Designing a minibinder against phosphoribosylpyrophosphate synthetase

The target is a Bacteroidota protein annotated as phosphoribosylpyrophosphate synthetase, and the sequence used here may be a single domain of it.

Target sequence: MYDYTTLSEAISGLQERGYTYDFNLRPDCLHCPELDRQLSPDEFTITETYRFEGMSNPDDNAVVYGIASNDGLKGTFVDAYGTYADTVSEQMIQKLNFRR

Starting minibinder, 68 residues: MFADEELNRLFKQFVRASNQGDEDLAKDIVREFRRLVRRGEGDPARARIYLREMRMTRPELKPLILLQ

Predicted structure:
Amino acid sequence: MYDYTTLSEAISGLQERGYTYDFNLRPDCLHCPELDRQLSPDEFTITETYRFEGMSNPDDNAVVYGIASNDGLKGTFVDAYGTYADTVSEQMIQKLNFRR
Amino acid sequence: MFADEELNRLFKQFVRASNQGDEDLAKDIVREFRRLVRRGEGDPARARIYLREMRMTRPELKPLILLQ
């Protein structure tokens, strides 16, 4: 549906579609600091995913997720360079589909 | 607030300011982002990704983004 060249373009497109809140990764939830709200894995869905690789360094990966909560919150979670998986619950790993 | 979360927040605000055409806000965000990076705040690899994205998003701000 959407074809973005850069992480910034993907974030911009998501924001234009209403994904304006910020979500940060926590061990067992996503946290929205703007609303002081936590979403457990069963309280949100990933509606859109965009992945980007670094041109000169493939370890410079980034991904942005469009997140929609069950009660209508929409925002983005940006995972630049990757996640330190030893601090994330198994349910969150599976929900976010963390692969290699 | 963790430093990597603050860098991420500033980057998203930069994208938002750029979409709104608010050049003064975008410049202020770049200055704050660089201040944190110069202090050694956050993961350098993540900061490098964000700085490259800022240069691609607003090329006219390269002199400000590249200042040390």

The target's site combines a helix carrying Leu7, Ser8, Ile11 and Ser12 with a strand carrying Thr76, Val78 and Ala80. Charged Asp22, Arg26 and Asp60 lie around them. The binder approaches with its first and third helices.

Every structure and binding outcome here is computed, and none has been measured. Each variant is made from and compared with the reference, the best design so far, which is initially the starting sequence.

1. R52D/E53F/T57N changes helix 3. The binder's Arg52 grazes target Gly54, while its Glu53 and Thr57 hydrogen-bond to target Ser8. Glu53 also bonds to the target backbone at Leu7 and Ser8. For this binder, the combination is predicted to hinder binding. The pose shifts: the new Phe53 lies against target Leu7, Phe52 and nearby residues, Asp52 bonds to target Ser56, and Asn57 keeps the Ser8 bond. The added packing probably fails to repay the hydrogen bonds lost by binder Glu53 and Lys12.

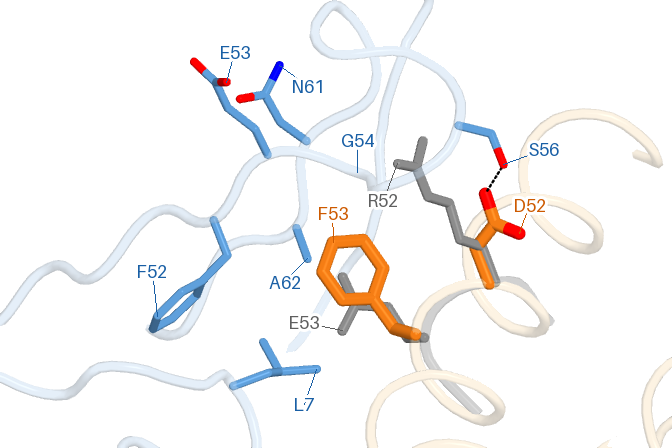
E53F and R52D near target Leu7, Phe52 and Ser56, with the old binder laid onto the new pose, old side chains gray, new ones orange and target residues blue. Each close-up shows one of several predicted models, with close polar atoms joined by dashes; the description keeps to bonds found in a majority of the models.

2. R16H/Y50V alters both contact helices. Binder Arg16 forms a salt bridge with target Asp22 and bonds to the Thr20 backbone, while binder Tyr50 rests on target Ala80. What the pair produces is much weaker predicted binding. The binder cannot be placed reliably, so its new contacts are unknown, but both shorter side chains may fall short of their partners.

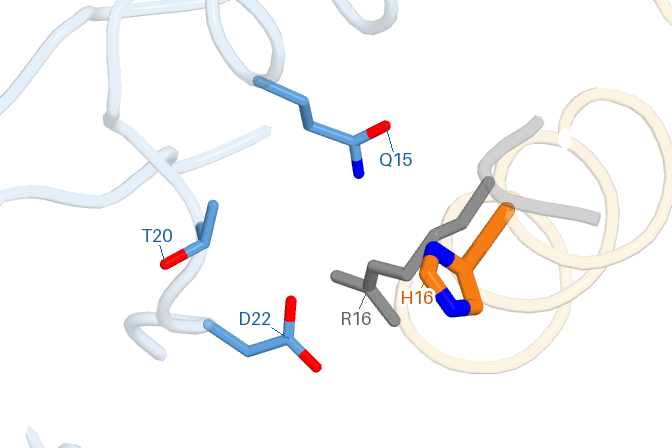
R16H beside target Gln15, Thr20 and Asp22.

3. V15S/E53V replaces Val15 of helix 1, which sits against target Ser8, Ile11 and Ser12, and Glu53, which bonds to the start of that same target helix. Under these substitutions, the interface is expected to become far weaker. No dependable pose emerges. Serine offers less nonpolar surface and valine's side chain cannot hydrogen-bond, so either could be responsible.

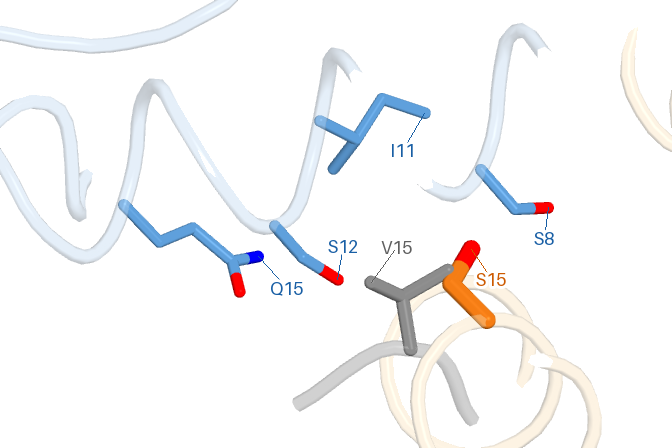
V15S beside target Ser8, Ile11 and Ser12.

4. R46L/E53L puts leucines on helix 3, where Arg46 bonds to the target backbone at Ala80 and Gly82, and Glu53 does so at Leu7 and Ser8. Summed up briefly, the prediction is far worse. The binding geometry is uncertain, but exposed backbone groups generally favor polar partners, a role leucine cannot fill.

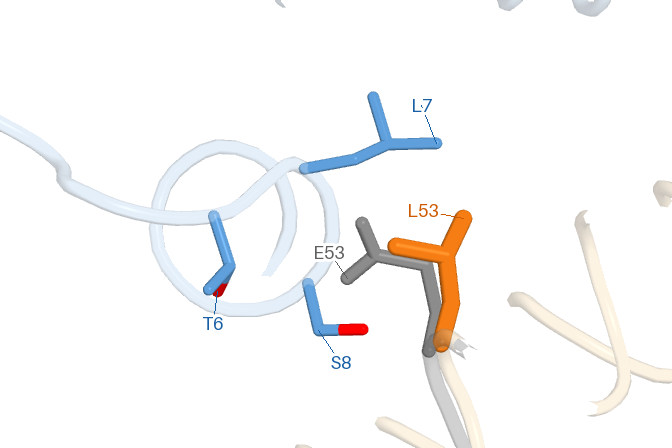
E53L near target Thr6, Leu7 and Ser8, with the variant laid onto the earlier design's pose.

5. E5F/K12R/R16N changes the charged face of helix 1. Glu5 pairs with target Arg26, Lys12 and Arg16 pair with target Asp22, and Lys12 also bonds to target Thr76. If we introduce these substitutions, we see looser modelled binding. Arg12 keeps the Asp22 salt bridge but not the Thr76 bonds, Phe5 finds no lasting partner, and Asn16 only brushes target Gln15. The thinner polar network probably outweighs the backbone bonds gained elsewhere.

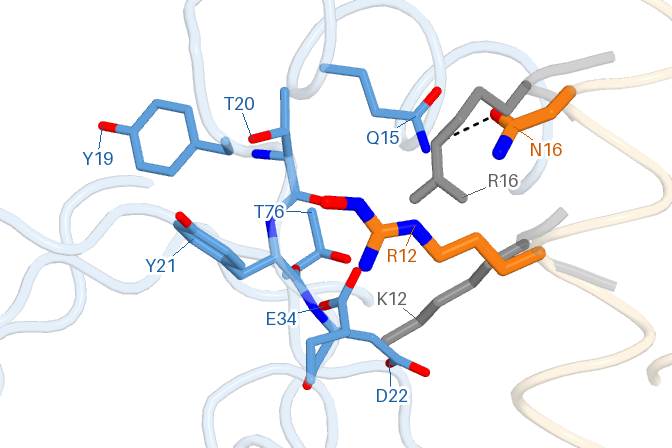
K12R and R16N among target Gln15, Thr20, Asp22 and Thr76.

6. D43S/R48Q/I49F covers helix 3 and the preceding loop. Asp43 bonds to target Tyr84, Arg48 pairs with target Asp60, and Ile49 fits against target Asp60, Ala80 and Tyr81. Under this set, predicted affinity moves downward. Without a trustworthy pose, we can only suspect the lost positive charge or crowding by the phenylalanine ring.

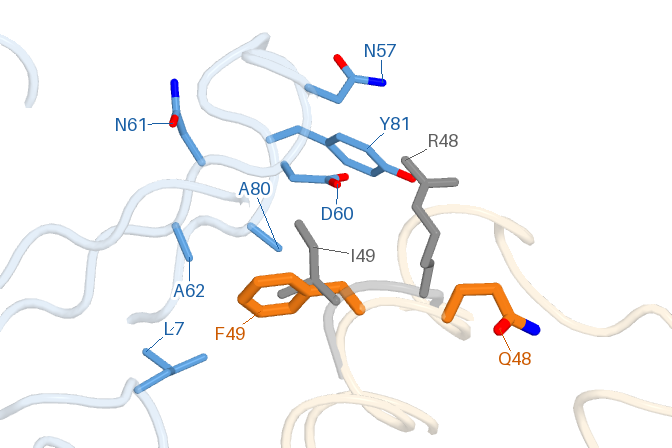
I49F and R48Q near target Asp60, Ala80 and Tyr81.

7. N8Y/R9N/D43W replaces binder Asn8, which skims target Asn24 and Val78, Arg9, which skims target Asp22, and Asp43, the partner of target Tyr84. For this binder, the changes greatly hinder predicted binding. The complex is poorly defined. One possibility is that large aromatic rings do not fit, since a light contact need not mean spare room.

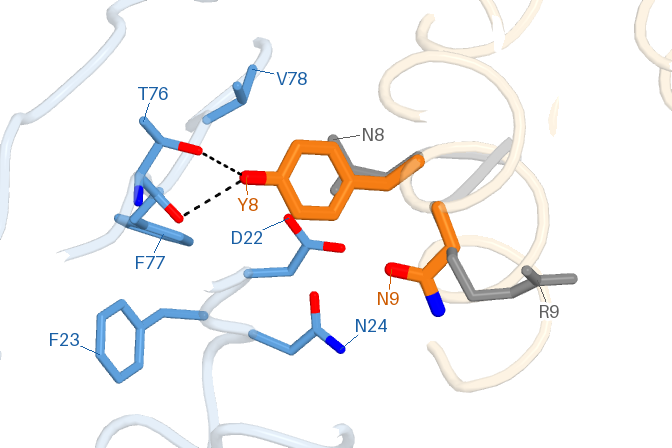
N8Y and R9N near target Asp22, Asn24 and Val78.

8. V15I/E32Q enlarges binder Val15, which faces target Ser8, Ile11 and Ser12, and neutralizes Glu32 on helix 2, which has no regular target contact. What this produces is tighter predicted binding, and the variant becomes the reference. Ile15 meets the same residues, perhaps filling the space better. Elsewhere, binder Arg46 takes over from Asp43 in bonding to target Tyr84, Tyr50 reaches target Val78, and Arg52 pairs with target Asp60. Neither substitution can be credited alone.

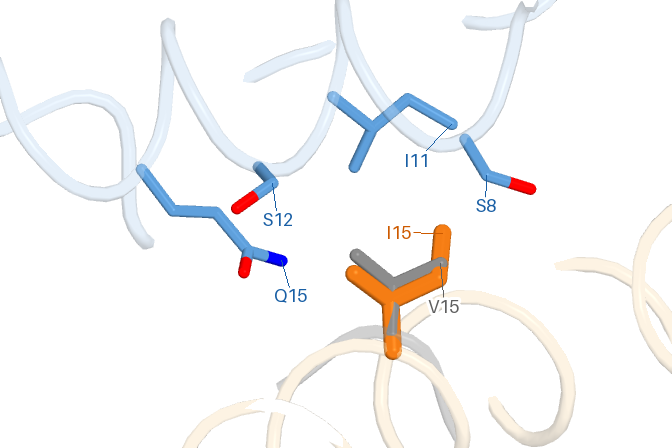
V15I beside target Ser8, Ile11 and Ser12.

9. E5L/N8S/K12Q returns to helix 1, where Glu5 pairs with target Arg26, Asn8 now bonds to target Asn24, and Lys12 engages target Asp22 and Thr76. Under these changes, the modelled interface becomes much weaker. Leu5 touches target Leu25, the new serine bonds to the backbone of target Val78, and Gln12 bonds to target Phe23 and Thr76. The salt bridges from positions 5 and 12 are gone, suggesting that neutral contacts replace them poorly.

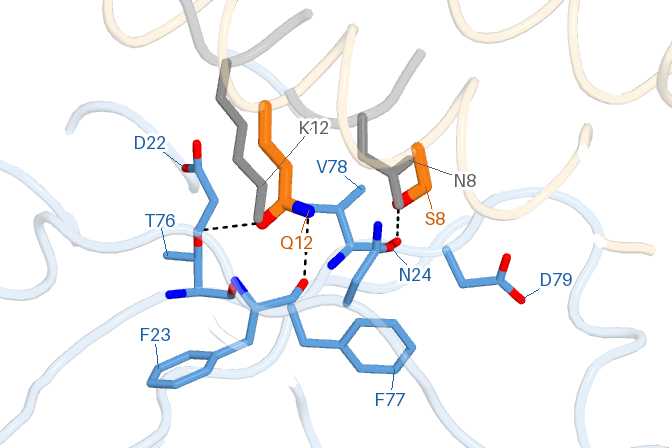
K12Q and N8S near target Asp22, Phe23, Thr76 and Val78.

10. I15V/N19H/R46Q shortens Ile15 against the target helix and replaces Asn19, bonded to target Ser12, and Arg46, bonded to target Ala80 and Tyr84. In a word, the prediction is neutral, and the reference stays. Val15 keeps the same neighbors, His19 bonds to target Ser12 and Glu16, and Gln46 lies against target Ala80 and Thr83 without hydrogen bonds. Gains and losses may roughly cancel.

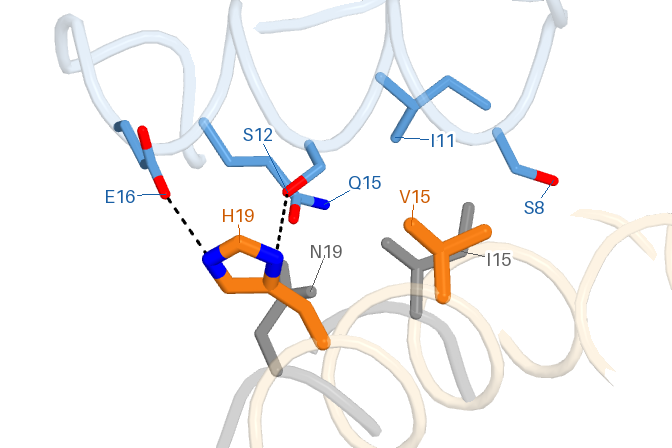
I15V and N19H beside target Ile11, Ser12 and Glu16.

11. F11R/I49H exchanges two hydrophobic binder residues: Phe11, which covers target Leu7 and Ile11, and Ile49, which leans on target Asp60. If we introduce the pair, we see far looser predicted binding, with no well-defined placement. Burying arginine's charge against a nonpolar patch is a plausible cause, though the histidine may contribute.

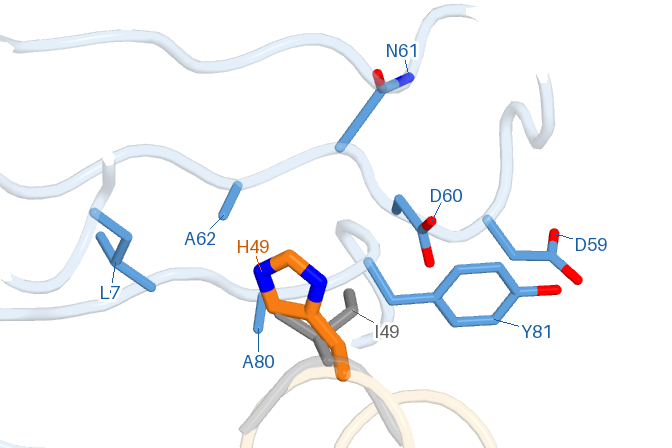
I49H near target Asp60, Ala80 and Tyr81, with the variant laid onto the earlier design's pose.

12. E5W/A45W/R48W puts tryptophan in place of binder Glu5, Ala45 and Arg48, which meet target Arg26, Tyr81 and Asp60 respectively. Under this set, computed affinity moves sharply downward. The new contacts cannot be established, but trading salt bridges for bulky rings probably harms both charge matching and fit.

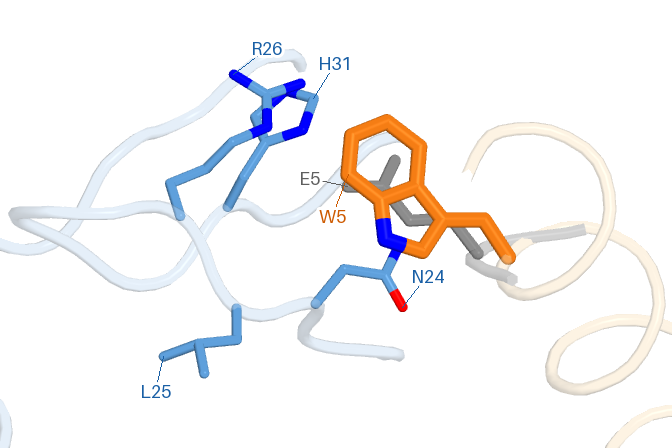
E5W beside target Asn24, Leu25 and Arg26.

13. N19K/D43L/E53L replaces binder Asn19 and Glu53, bonded to target Ser12 and Ser8 respectively, and Asp43, now only grazing target Tyr81 and Thr83. For this binder, the set is predicted to hinder binding severely. The pose is unresolved. Variant 4 also contains E53L, which casts suspicion on losing the glutamate without isolating its effect.

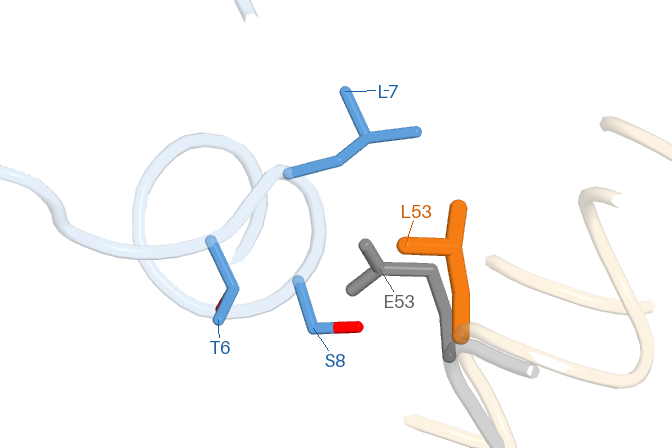
E53L by target Thr6, Leu7 and Ser8, with the variant superimposed on the earlier design's pose.

14. F2S/S18A/L51S changes Phe2, which rests on target Arg26 from the binder's N-terminal loop, and Ser18 and Leu51, helix residues with no persistent target contact. What it produces is tighter modelled binding, so it becomes the reference. None of the new residues holds on to the target. Binder Met1 now meets target Pro33, while some packing on target Ala80 and Tyr84 is lost. These contacts do not explain the gain.

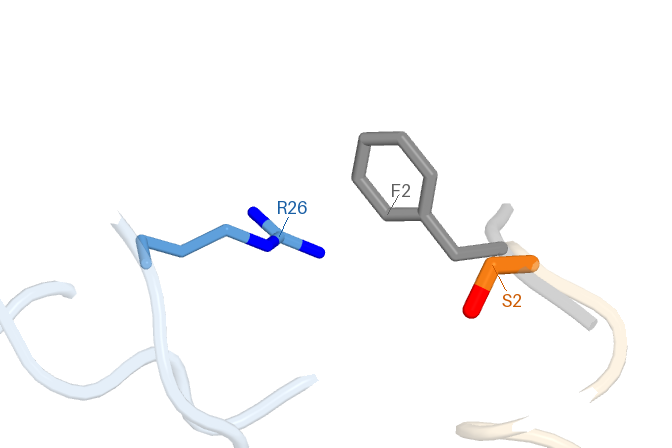
F2S beside target Arg26.

15. A45V/Y50F makes conservative changes to helix 3, where Ala45 lightly touches target Asp59 and Tyr81, and Tyr50 lies on target Leu7 and Val78. Under the pair, the interface is predicted to become weaker. Yet Val45 settles against target Tyr81, and Phe50 adds target Ala80 to its neighbors. Binder Asn8 loses its bond to target Asn24, which may matter, but the cause is unclear. Extra packing does not guarantee improvement.

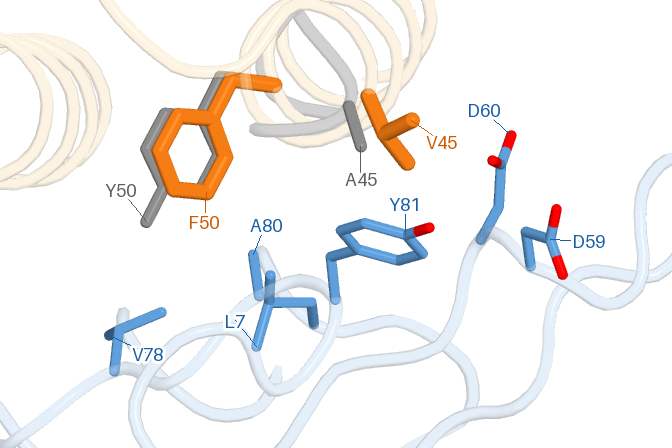
Y50F and A45V among target Leu7, Val78, Ala80 and Tyr81.

16. E5F/R16K replaces binder Glu5, which touches target Asn24 and pairs with Arg26, and binder Arg16, now resting on target Thr20. In short, the prediction is much worse. Phe5 still meets Asn24 but cannot form the salt bridge, and Lys16 scarcely reaches target Gln15 and Thr20. The lost charge pair is a likely factor, consistent with variants 5, 9 and 12, although lysine's shorter reach may also count.

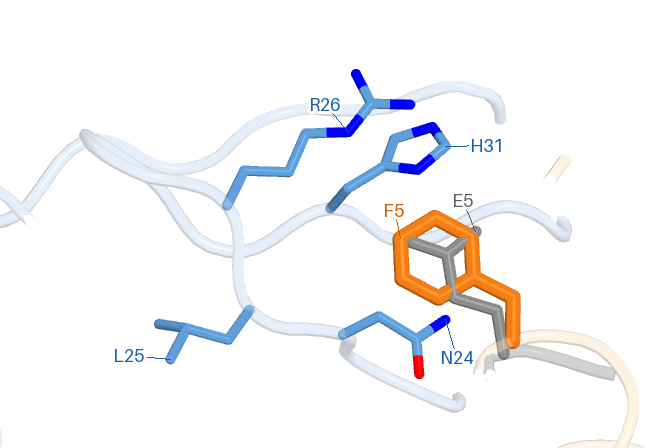
E5F beside target Asn24, Leu25 and Arg26.

17. N8T/L36V/T57V alters each binder helix. Asn8 bonds to target Asn24, Leu36 has no stable target contact, and Thr57 bonds to target Ser8. If we introduce these substitutions, we see tighter predicted binding, and the variant becomes the reference. Thr8 nestles against target Val78, as does binder Lys12, and Tyr50 regains target Ala80. Val57 only brushes target Ser8. Better packing along the target strand may outweigh the lost hydrogen bonds, though the individual effects cannot be separated.

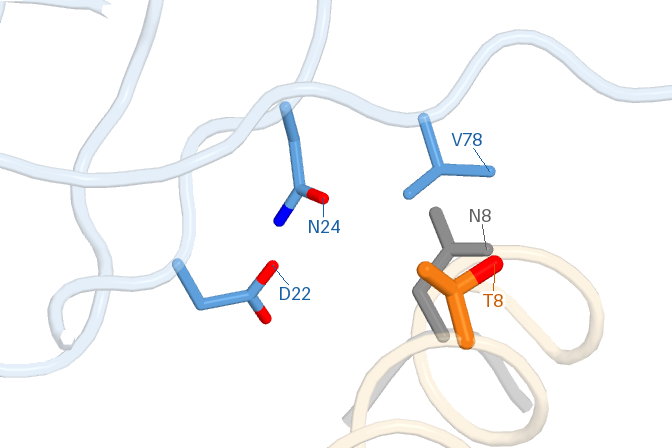
N8T near target Asp22, Asn24 and Val78.

Variant 17 is the best design overall. It carries F2S/N8T/V15I/S18A/E32Q/L36V/L51S/T57V, has a confidently modelled interface, and is predicted to bind far better than the start.

Final sequence: MSADEELTRLFKQFIRAANQGDEDLAKDIVRQFRRVVRRGEGDPARARIYSREMRMVRPELKPLILLQ

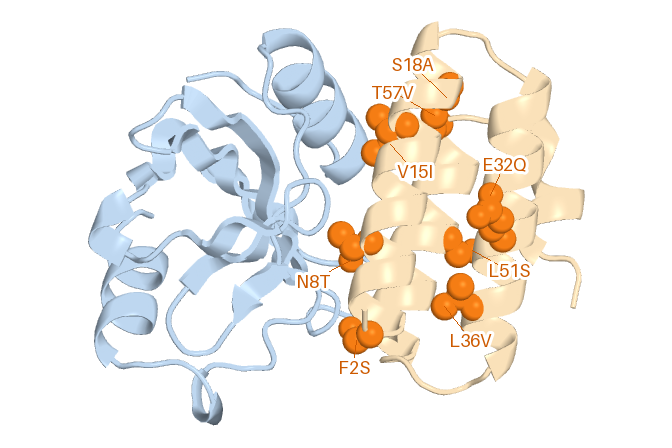
The whole final complex, with the target pale blue, the binder pale orange and side chains that differ from the start as orange spheres.

For this target, the predictions favor a hydrophobic center held between polar anchors, although every variant combines substitutions, so each position's role is an inference. In the center, binder Phe11 and Ile15 cover the target helix around Leu7 and Ile11, while binder Thr8 and Tyr50 cover the target strand at Val78 and Ala80. Ile49 adds aliphatic packing against target Asp60.

Around this center, the favored binder has Glu5 for target Arg26, Lys12 for target Asp22 and Thr76, Arg48 for target Asp60, and Glu53 for the backbone and hydroxyl of target Ser8. Binder Arg16 is also worth keeping: it is not among the final contacts, but every variant replacing it fares worse. Positions 19 and 46 appear more flexible, accepting histidine and glutamine in one combination.

The predictions disfavor combinations that neutralize the charged anchors, put polar residues at binder positions 11, 15 or 49, or add large aromatic rings at positions 5, 8, 43, 45, 48, 49 or 53. They favor keeping the anchors while making modest changes in shape beside them, together with substitutions outside the main contact surface.